User: The target is a bacterial L-threonylcarbamoyladenylate synthase: MDQEIKQCIQTLENGGLILYPTDTVWGIGCDATNVAAVEKIYALKQRSNSKTMICLVANDFMLEQHVEKVPELAYDIIDLATKPTTIVYDSPKGVAANLIANDNTLAIRVANDQFCQFLIKKFKKPIVSTSANIAGQPTPNSFKEISNEILKGVDYIVNLDRDKINSTPSSIIMLGNDGTVKVIRE

The starting design is a 91-residue minibinder: SRAGMTFREQTEELVEHLRREGELGRVLGFIRAAKRAVRPKTRRSKRMAALLEVMEKIAADGDFDALNSLSPTQQFHVLVFIAVLGQVPID

Predicted starting complex, target first:
């Protein structure tokens, strides 16, 4: 664990890309505050920057640093969630501008798995997470399903949990500052 | 809320939907697990503990009158929490 965290931190600090396990699928990540690093992920995935990616944070404190106003309902949803839950917030702050959607929103998940918790707490900044596939190709449910193009395109590949299979669906919830709520099955 | 429907009425429809789909037992199990995990040390966690008590009465006993002890905002939160636990879309 500690060696993998050290390698990831060095890579992230240098504006590089990591391939890492999450509480859902394997993800491609970078420093969420680094515009150039975010652009590398869009280029690697062959993905339009009009389709934003999610940010992982470690806790409520970090979440509050990156959203102008966190709705009270968000804290309760996070506490109640029985599976990985991503919330789309209005008025994000302190992240790379090319992560922010045209409607001024950002999808953020408070990560629950041990690896992401240690990594994000040590890095002390949000980390981008997106599925480890070229846009239009199926999402890998395991490390061995990840294409060579992705493997060659990242700067560090975490050597933990490579035999893990994860097909758990995630929930997405939109919370508008106007009090609107949308719960999306997925 | 939807035009003409109270939060209570929306919650009644949601719970009936979960019962018909065979999901209400699973949702009740999550409510009870959350009740065991909550440490009512802060204002937020004390509020959550109170909402979980109401949610359990609704899911276990069909006691929708339990909502009467809650503010309209808290009633809306109960609706949202049950929908989240049941994975049922709402707007």
């Amino acid at each position: 664990m500690d060696q993998e965290i050290k390698q990831c931190i060095q890579t992230l600090e240098n504006g590089g890309l990591i391939l890492y396990p999450t509480d859902t699928v394997w993800g491609i990540g970078c420093d969420a505050t680094n515009v150039a690093a975010v652009e590398k992920i869009y280029a690697l995935k062959q993905r339009s920057n009009s389709k934003t990616m999610i940010c992982l944070v470690a806790n409520d404190f970090m979440l509050e640093q990156h959203v102008e106003k966190v709705p009270e309902l968000a804290y309760d949803i996070i506490d109640l969630a029985t599976k990985p839950t991503t919330i789309v917030y209005d008025s994000p702050k302190g992240v790379a501008a090319n992560l922010i959607a045209n409607d001024n929103t950002l999808a953020i998940r408070v990560a629950n798995d041990q690896f992401c918790q240690f990594l994000i707490k040590k890095f002390k900044k949000p980390i981008v997470s997106t599925s480890a596939n070229i846009a239009g190709q199926p999402t890998p449910n395991s490390f061995k399903e990840i294409s060579n193009e992705i493997l060659k395109g990242v700067d560090y590949i975490v050597n933990l949990d490579r035999d893990k299979i994860n097909s758990t669906p995630s929930s997405i919830i939109m919370l508008g500052n106007d009090g609107t709520v949308k719960v999306i099955r997925e | 809320s939807r035009a003409g429907m109270t939060f209570r009425e929306q919650t009644e429809e949601l719970v009936e939907h979960l019962r018909r789909e065979g999901e209400l037992g699973r949702v009740l199990g999550f409510i009870r697990a959350a009740k065991r995990a909550v440490r009512p040390k802060t204002r937020r966690s004390k509020r959550m503990a109170a909402l979980l008590e109401v949610m359990e009465k609704i899911a276990a006993d069909g006691d929708f009158d339990a909502l009467n002890s809650l503010s309209p905002t808290q009633q809306f939160h109960v609706l949202v929490f049950i929908a989240v636990l049941g994975q049922v879309p709402i707007d």

Where do they meet?

Reply: The binder's third helix faces an acidic patch formed by the target's Asp60, Asp76 and Asp79. Its fifth helix covers the target's hydrophobic Leu73, Leu80, Ile173 and Val181, and its C-terminal loop runs beside the target strand bearing Val183 and Arg185. All structures and binding changes here are computed, not measured.

User: With the starting design as the reference, what does Phe81→Val do?

Reply: Phe81, in the binder's fifth helix, rests against the target's Leu73, Asp76 and Leu80. The mutation is predicted to leave binding about the same. Valine keeps only the Leu80 contact, but binder Arg47 gains a salt bridge to target Glu72 and binder Val84 reaches target Val183, which may compensate. The reference stays.

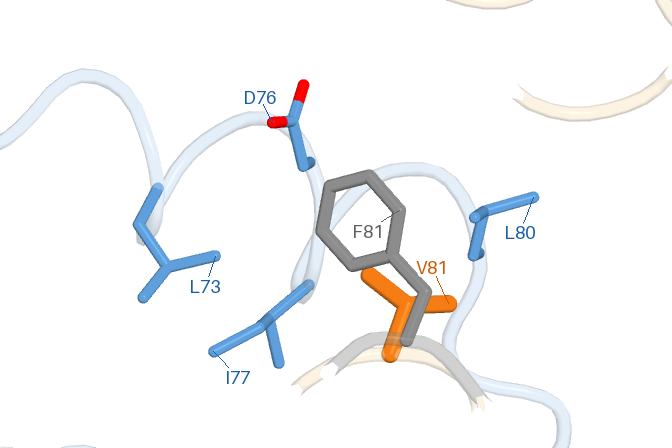
Phe81→Val is shown with the old side chain in gray, the new one in orange, and target Leu73, Asp76, Ile77 and Leu80 in blue. Each close-up shows one of several predicted models, with close polar atoms joined by dashes; the text follows the consensus of the predictions, so the two can differ.

User: What about Val80→Phe, next door?

Reply: The binder's Val80 sits against target Leu73 and Val181. Phenylalanine here is predicted to diminish binding. The mutant has no reliably modelled position on the target, but a plausible reason is that the ring is too bulky for the space valine fills.

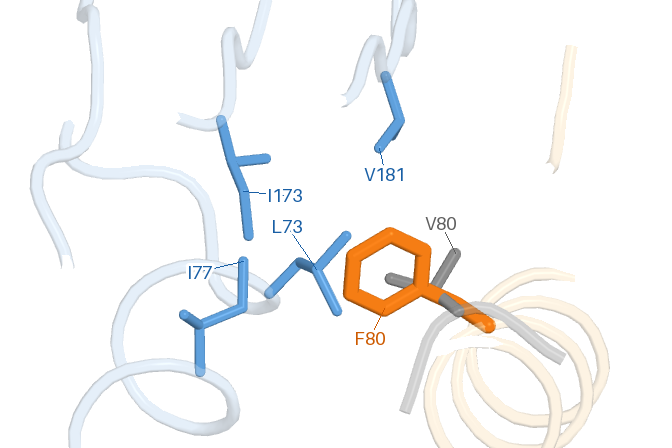
Val80→Phe appears among target Leu73, Ile77, Ile173 and Val181.

User: How does Arg44→Tyr + Pro89→Phe fare?

Reply: Arg44, in the binder's third helix, forms salt bridges with target Asp60 and Asp79 and leans on Tyr75, while Pro89 in the binder's loop only grazes target Val183. The pair is predicted to diminish binding. Its new contacts are uncertain. Losing a positive charge beside the acidic patch could be costly, though either mutation may contribute.

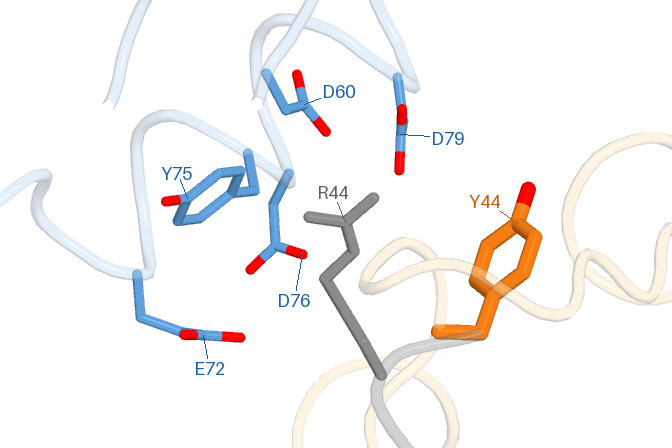
Arg44→Tyr is drawn with target Asp60, Tyr75 and Asp79.

User: And Val88→Ile + Asp91→Lys?

Reply: Both lie in the binder's terminal loop, where Val88 brushes target Val183 and Asp91 brushes target Val181. Together they are predicted to diminish binding. No dependable bound arrangement emerges, and such faint original contacts don't explain the loss.

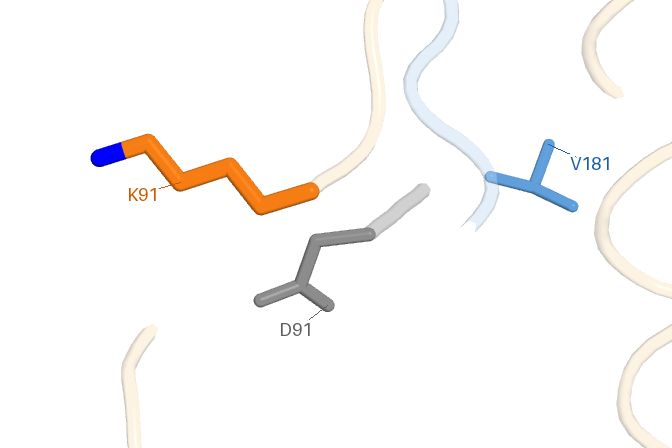
Asp91→Lys is shown beside target Val181.

User: What happens with Gln87→Trp?

Reply: Gln87, also in that loop, makes a backbone hydrogen bond with target Arg185. Predicted binding is essentially unchanged. Tryptophan keeps the bond and adds contact with target Lys83 and Ser171, so extra bulk against these polar residues seems to offer little. The mutation is not kept.

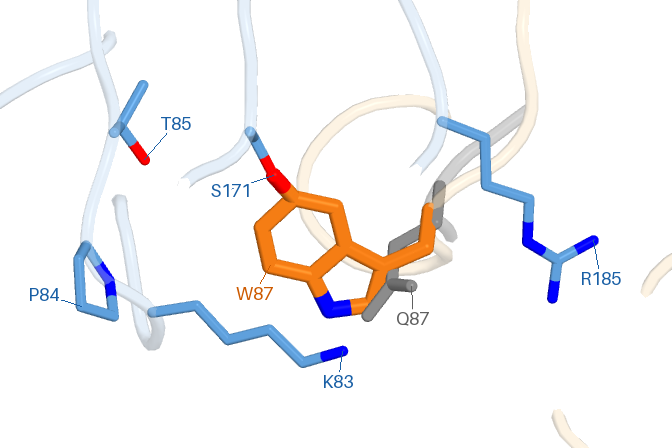
Gln87→Trp appears with target Lys83, Ser171 and Arg185.

User: What about Arg47→Ile + Leu52→Lys?

Reply: In the binder's third helix, Arg47 forms a salt bridge with target Asp76, and Leu52 lies just within reach of target Leu80. This mutant is predicted to diminish binding greatly. It cannot be placed on the target with confidence. Removing the salt bridge and putting a charge near a hydrophobic residue could both hurt, and their effects can't be separated.

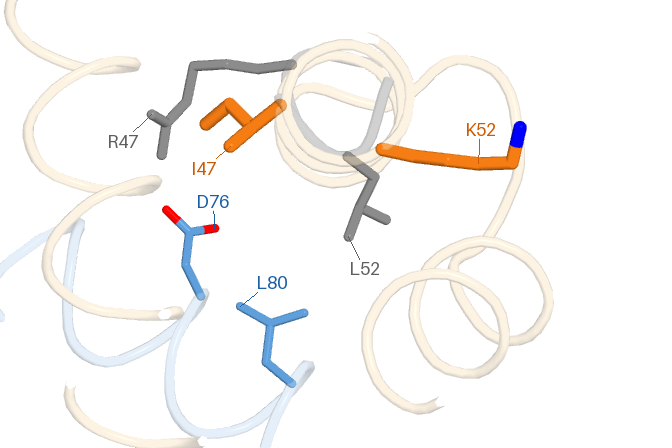
Arg47→Ile + Leu52→Lys is overlaid on the reference's pose, near target Asp76 and Leu80.

User: What does Arg44→Glu do?

Reply: It reverses the charge of the binder residue that pairs with target Asp60 and Asp79 and touches Tyr75. The reversal is predicted to diminish binding sharply. The resulting geometry is unclear, but glutamate probably turns attraction to those aspartates into repulsion. That fits the milder loss in the mutant carrying neutral tyrosine here.

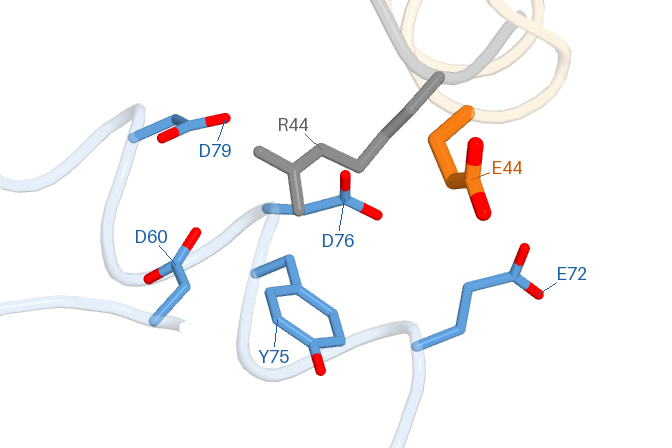
Arg44→Glu is shown with target Asp60, Tyr75 and Asp79.

User: How about Phe76→Tyr?

Reply: Phe76, in the binder's fifth helix, lies against target Val181. Binding is predicted to hold roughly steady. Tyrosine retains that contact and hydrogen-bonds to the same valine's backbone, while binder Arg47 picks up a salt bridge with target Glu72. These polar gains may only repay the cost of displacing water. The starting design remains the reference.

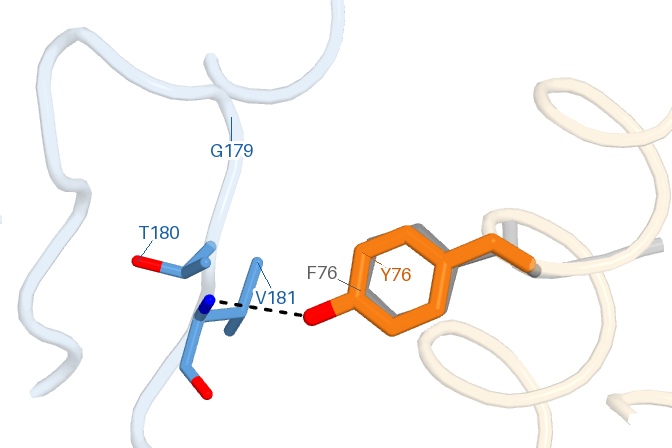
Phe76→Tyr is drawn beside target Gly179, Thr180 and Val181.

User: And Asp91→Leu?

Reply: Asp91 ends the binder chain and has only marginal contact with target Val181. Leucine is predicted to diminish binding. It settles against target Lys182, and binder Gln87 meets target Lys83, but binder Arg44 loses its salt bridge to target Asp60 and binder Val80 leaves target Leu73. The gains at the edge apparently count for less than those losses.

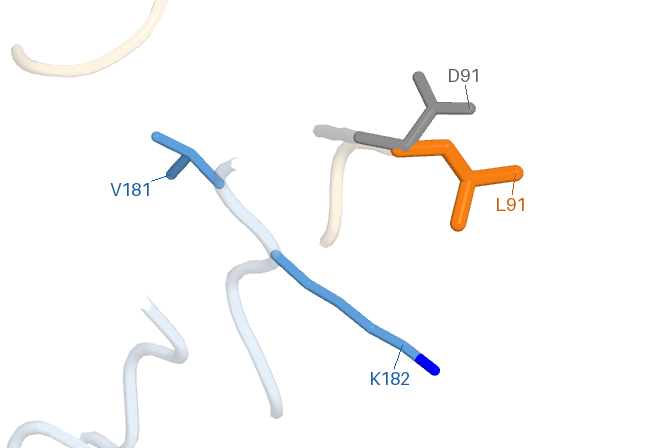
Asp91→Leu appears next to target Val181 and Lys182.

User: What comes of Met48→His?

Reply: Met48, in the binder's third helix, contacts target Asp76 and Leu80. The prediction shows no appreciable change in binding. Histidine preserves those contacts, hydrogen-bonds to Asp76 and also touches target Asp79. It may simply trade some hydrophobic burial for a polar interaction of similar worth, and methionine stays.

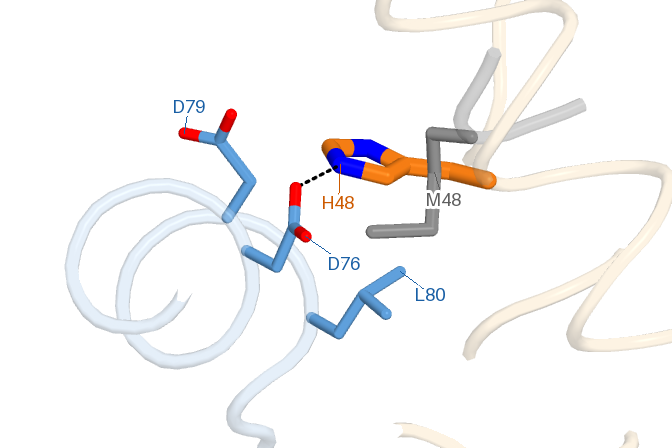
Met48→His is shown with target Asp76, Asp79 and Leu80.

User: What about Pro89→Trp?

Reply: The binder's Pro89 makes only glancing contact with target Val183. This mutation is predicted to diminish binding. There is no trustworthy picture of its contacts. Proline may help shape the loop, or a large aromatic ring may fit poorly, and either would agree with the earlier mutant containing Pro89→Phe.

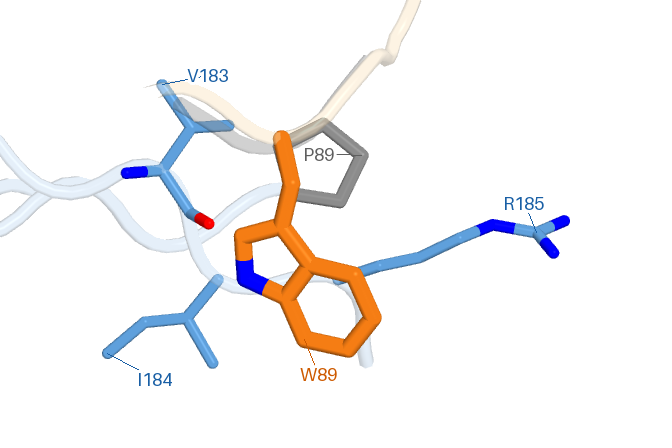
Pro89→Trp is drawn alongside target Val183, Ile184 and Arg185.

User: How does Phe81→Leu + Gln87→Asp compare?

Reply: In the reference, binder Phe81 touches target Leu73, Asp76 and Leu80, and binder Gln87 has its backbone hydrogen bond with target Arg185. The combination is predicted to boost binding greatly, and it becomes the reference.

Leu81 nestles against target Asp76, Ile77 and Leu80, while Asp87 exchanges the backbone bond for a salt bridge with target Lys83. Leucine may fit the target helix more closely, and aspartate complements a basic spot, but neither mutation can be credited alone. Binder Arg47 also engages target Glu72, although it does so in mutants with unchanged predicted binding too.

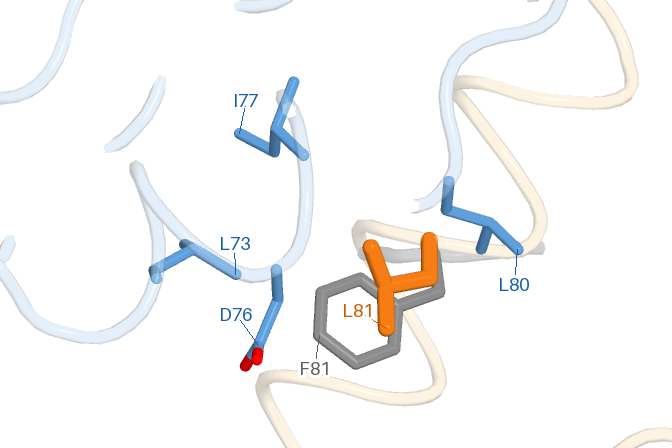
Phe81→Leu appears among target Leu73, Asp76, Ile77 and Leu80.

User: On that reference, what does Arg47→Gln do?

Reply: The binder's Arg47 now forms salt bridges with target Glu72 and Asp76. Replacing it is predicted to diminish binding. Glutamine finds no lasting partner on the target, and binder Arg44 loses its bridge to target Asp60. The acidic helix face seems to need arginine's charge and reach, which a shorter, neutral side chain lacks.

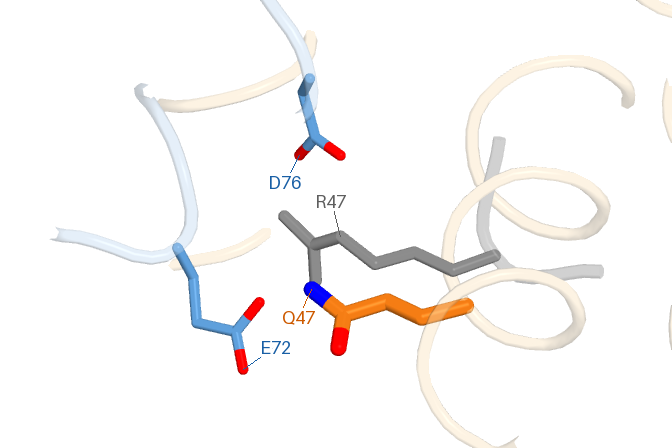
Arg47→Gln is shown with target Glu72 and Asp76.

User: And Ile90→Lys?

Reply: Ile90, in the binder's loop, lies against target Val183, and their backbones share a hydrogen bond. Lysine is predicted to diminish binding. Both interactions persist, so the contacts alone don't explain it. Perhaps the branched, hydrophobic isoleucine better suits an extended backbone beside a valine.

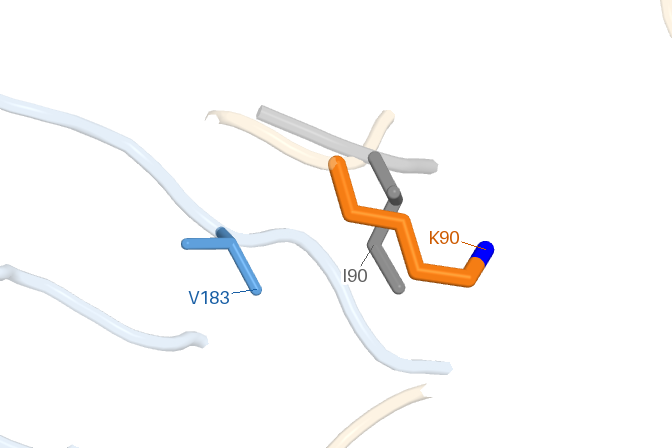
Ile90→Lys is drawn next to target Val183.

User: What happens with Phe76→Gln?

Reply: The binder's Phe76 still rests on target Val181. Glutamine is predicted to boost binding, so this mutant becomes the reference. It gives up the valine contact and hydrogen-bonds to the backbone of target Gly179. A flexible polar side chain may suit this stretch of backbone better than a ring. Tyrosine's bond to Val181 brings no predicted gain, so the partner and geometry probably matter.

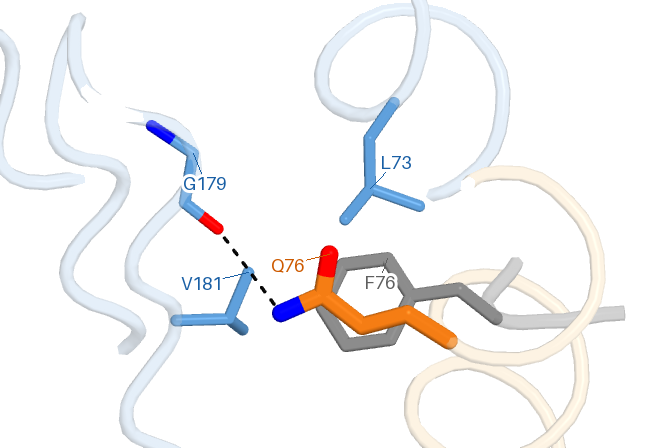
Phe76→Gln appears with target Leu73, Gly179 and Val181.

User: How about Leu51→Tyr?

Reply: Leu51, in the binder's third helix, scarcely reaches target Asp76. The mutation is predicted to boost binding and joins the reference. Tyrosine makes firm contact with Asp76, and binder Asp87 gains a backbone hydrogen bond with target Arg185. The longer side chain likely fills space that leucine leaves open.

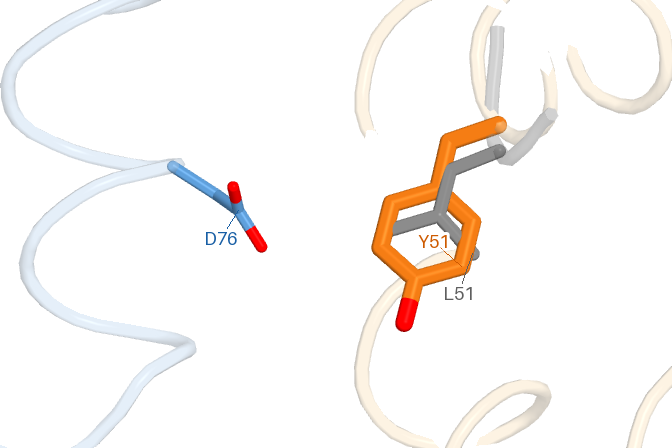
Leu51→Tyr is shown beside target Asp76.

User: What does Phe30→Leu + Pro89→Ala do?

Reply: Phe30, in the binder's second helix, leans on target Thr82, while binder Pro89 skims target Val183 and Arg185. Binding is predicted to stay about level, so the reference stands. Leucine has only light contact with Thr82, and alanine is as peripheral as proline. Unless the effects cancel, neither original residue is essential, which points to bulk as the trouble with aromatics at position 89.

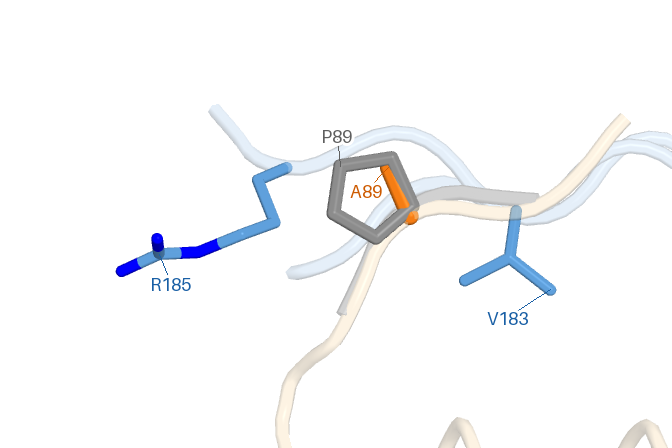
Pro89→Ala is drawn near target Val183 and Arg185.

User: Which design comes out best overall?

Reply: It carries Leu51→Tyr + Phe76→Gln + Phe81→Leu + Gln87→Asp, a set predicted to boost binding greatly over the start, with a confidently modelled interface.

Its sequence is: SRAGMTFREQTEELVEHLRREGELGRVLGFIRAAKRAVRPKTRRSKRMAAYLEVMEKIAADGDFDALNSLSPTQQQHVLVLIAVLGDVPID

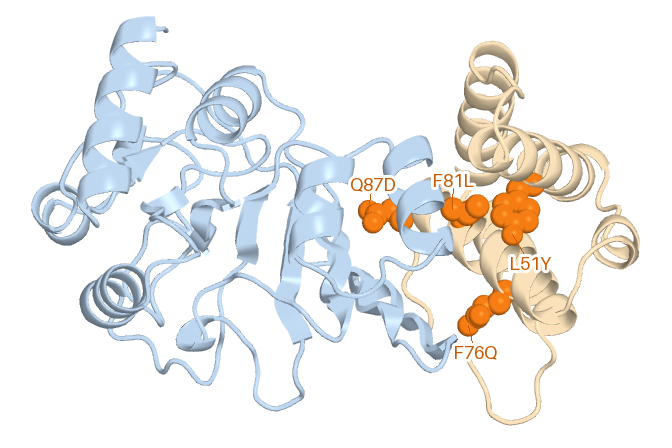
The whole final complex shows the target in pale blue, the binder in pale orange, and side chains that differ from the start as orange spheres.

User: So what does this target want from a binder?

Reply: The predictions favor long, positively charged side chains facing the acidic patch: binder Arg44 for target Asp60 and Asp79, and binder Arg47 for target Glu72 and Asp76. Nearby, binder position 48 accepts methionine or histidine, and position 51 does better with tyrosine than leucine.

Over the target's Leu73, Ile77, Leu80 and Val181, they favor moderately sized aliphatic residues, the binder's Val80 and Leu81. Polar partners flank these: binder Gln76 for the backbone of target Gly179, and binder Asp87, which in the final model forms salt bridges with target Lys83 and Arg185. The support for Leu81 and Asp87 applies to them as a pair. In the loop, hydrophobic Ile90 is preferred against target Val183.

The predictions argue against removing either arginine, especially for an acid at binder position 44. They also disfavor large rings at 80 or 89, lysine at 90 and leucine at 91. Added contacts alone often leave predicted binding unchanged, so charge and fit appear to be the better guides.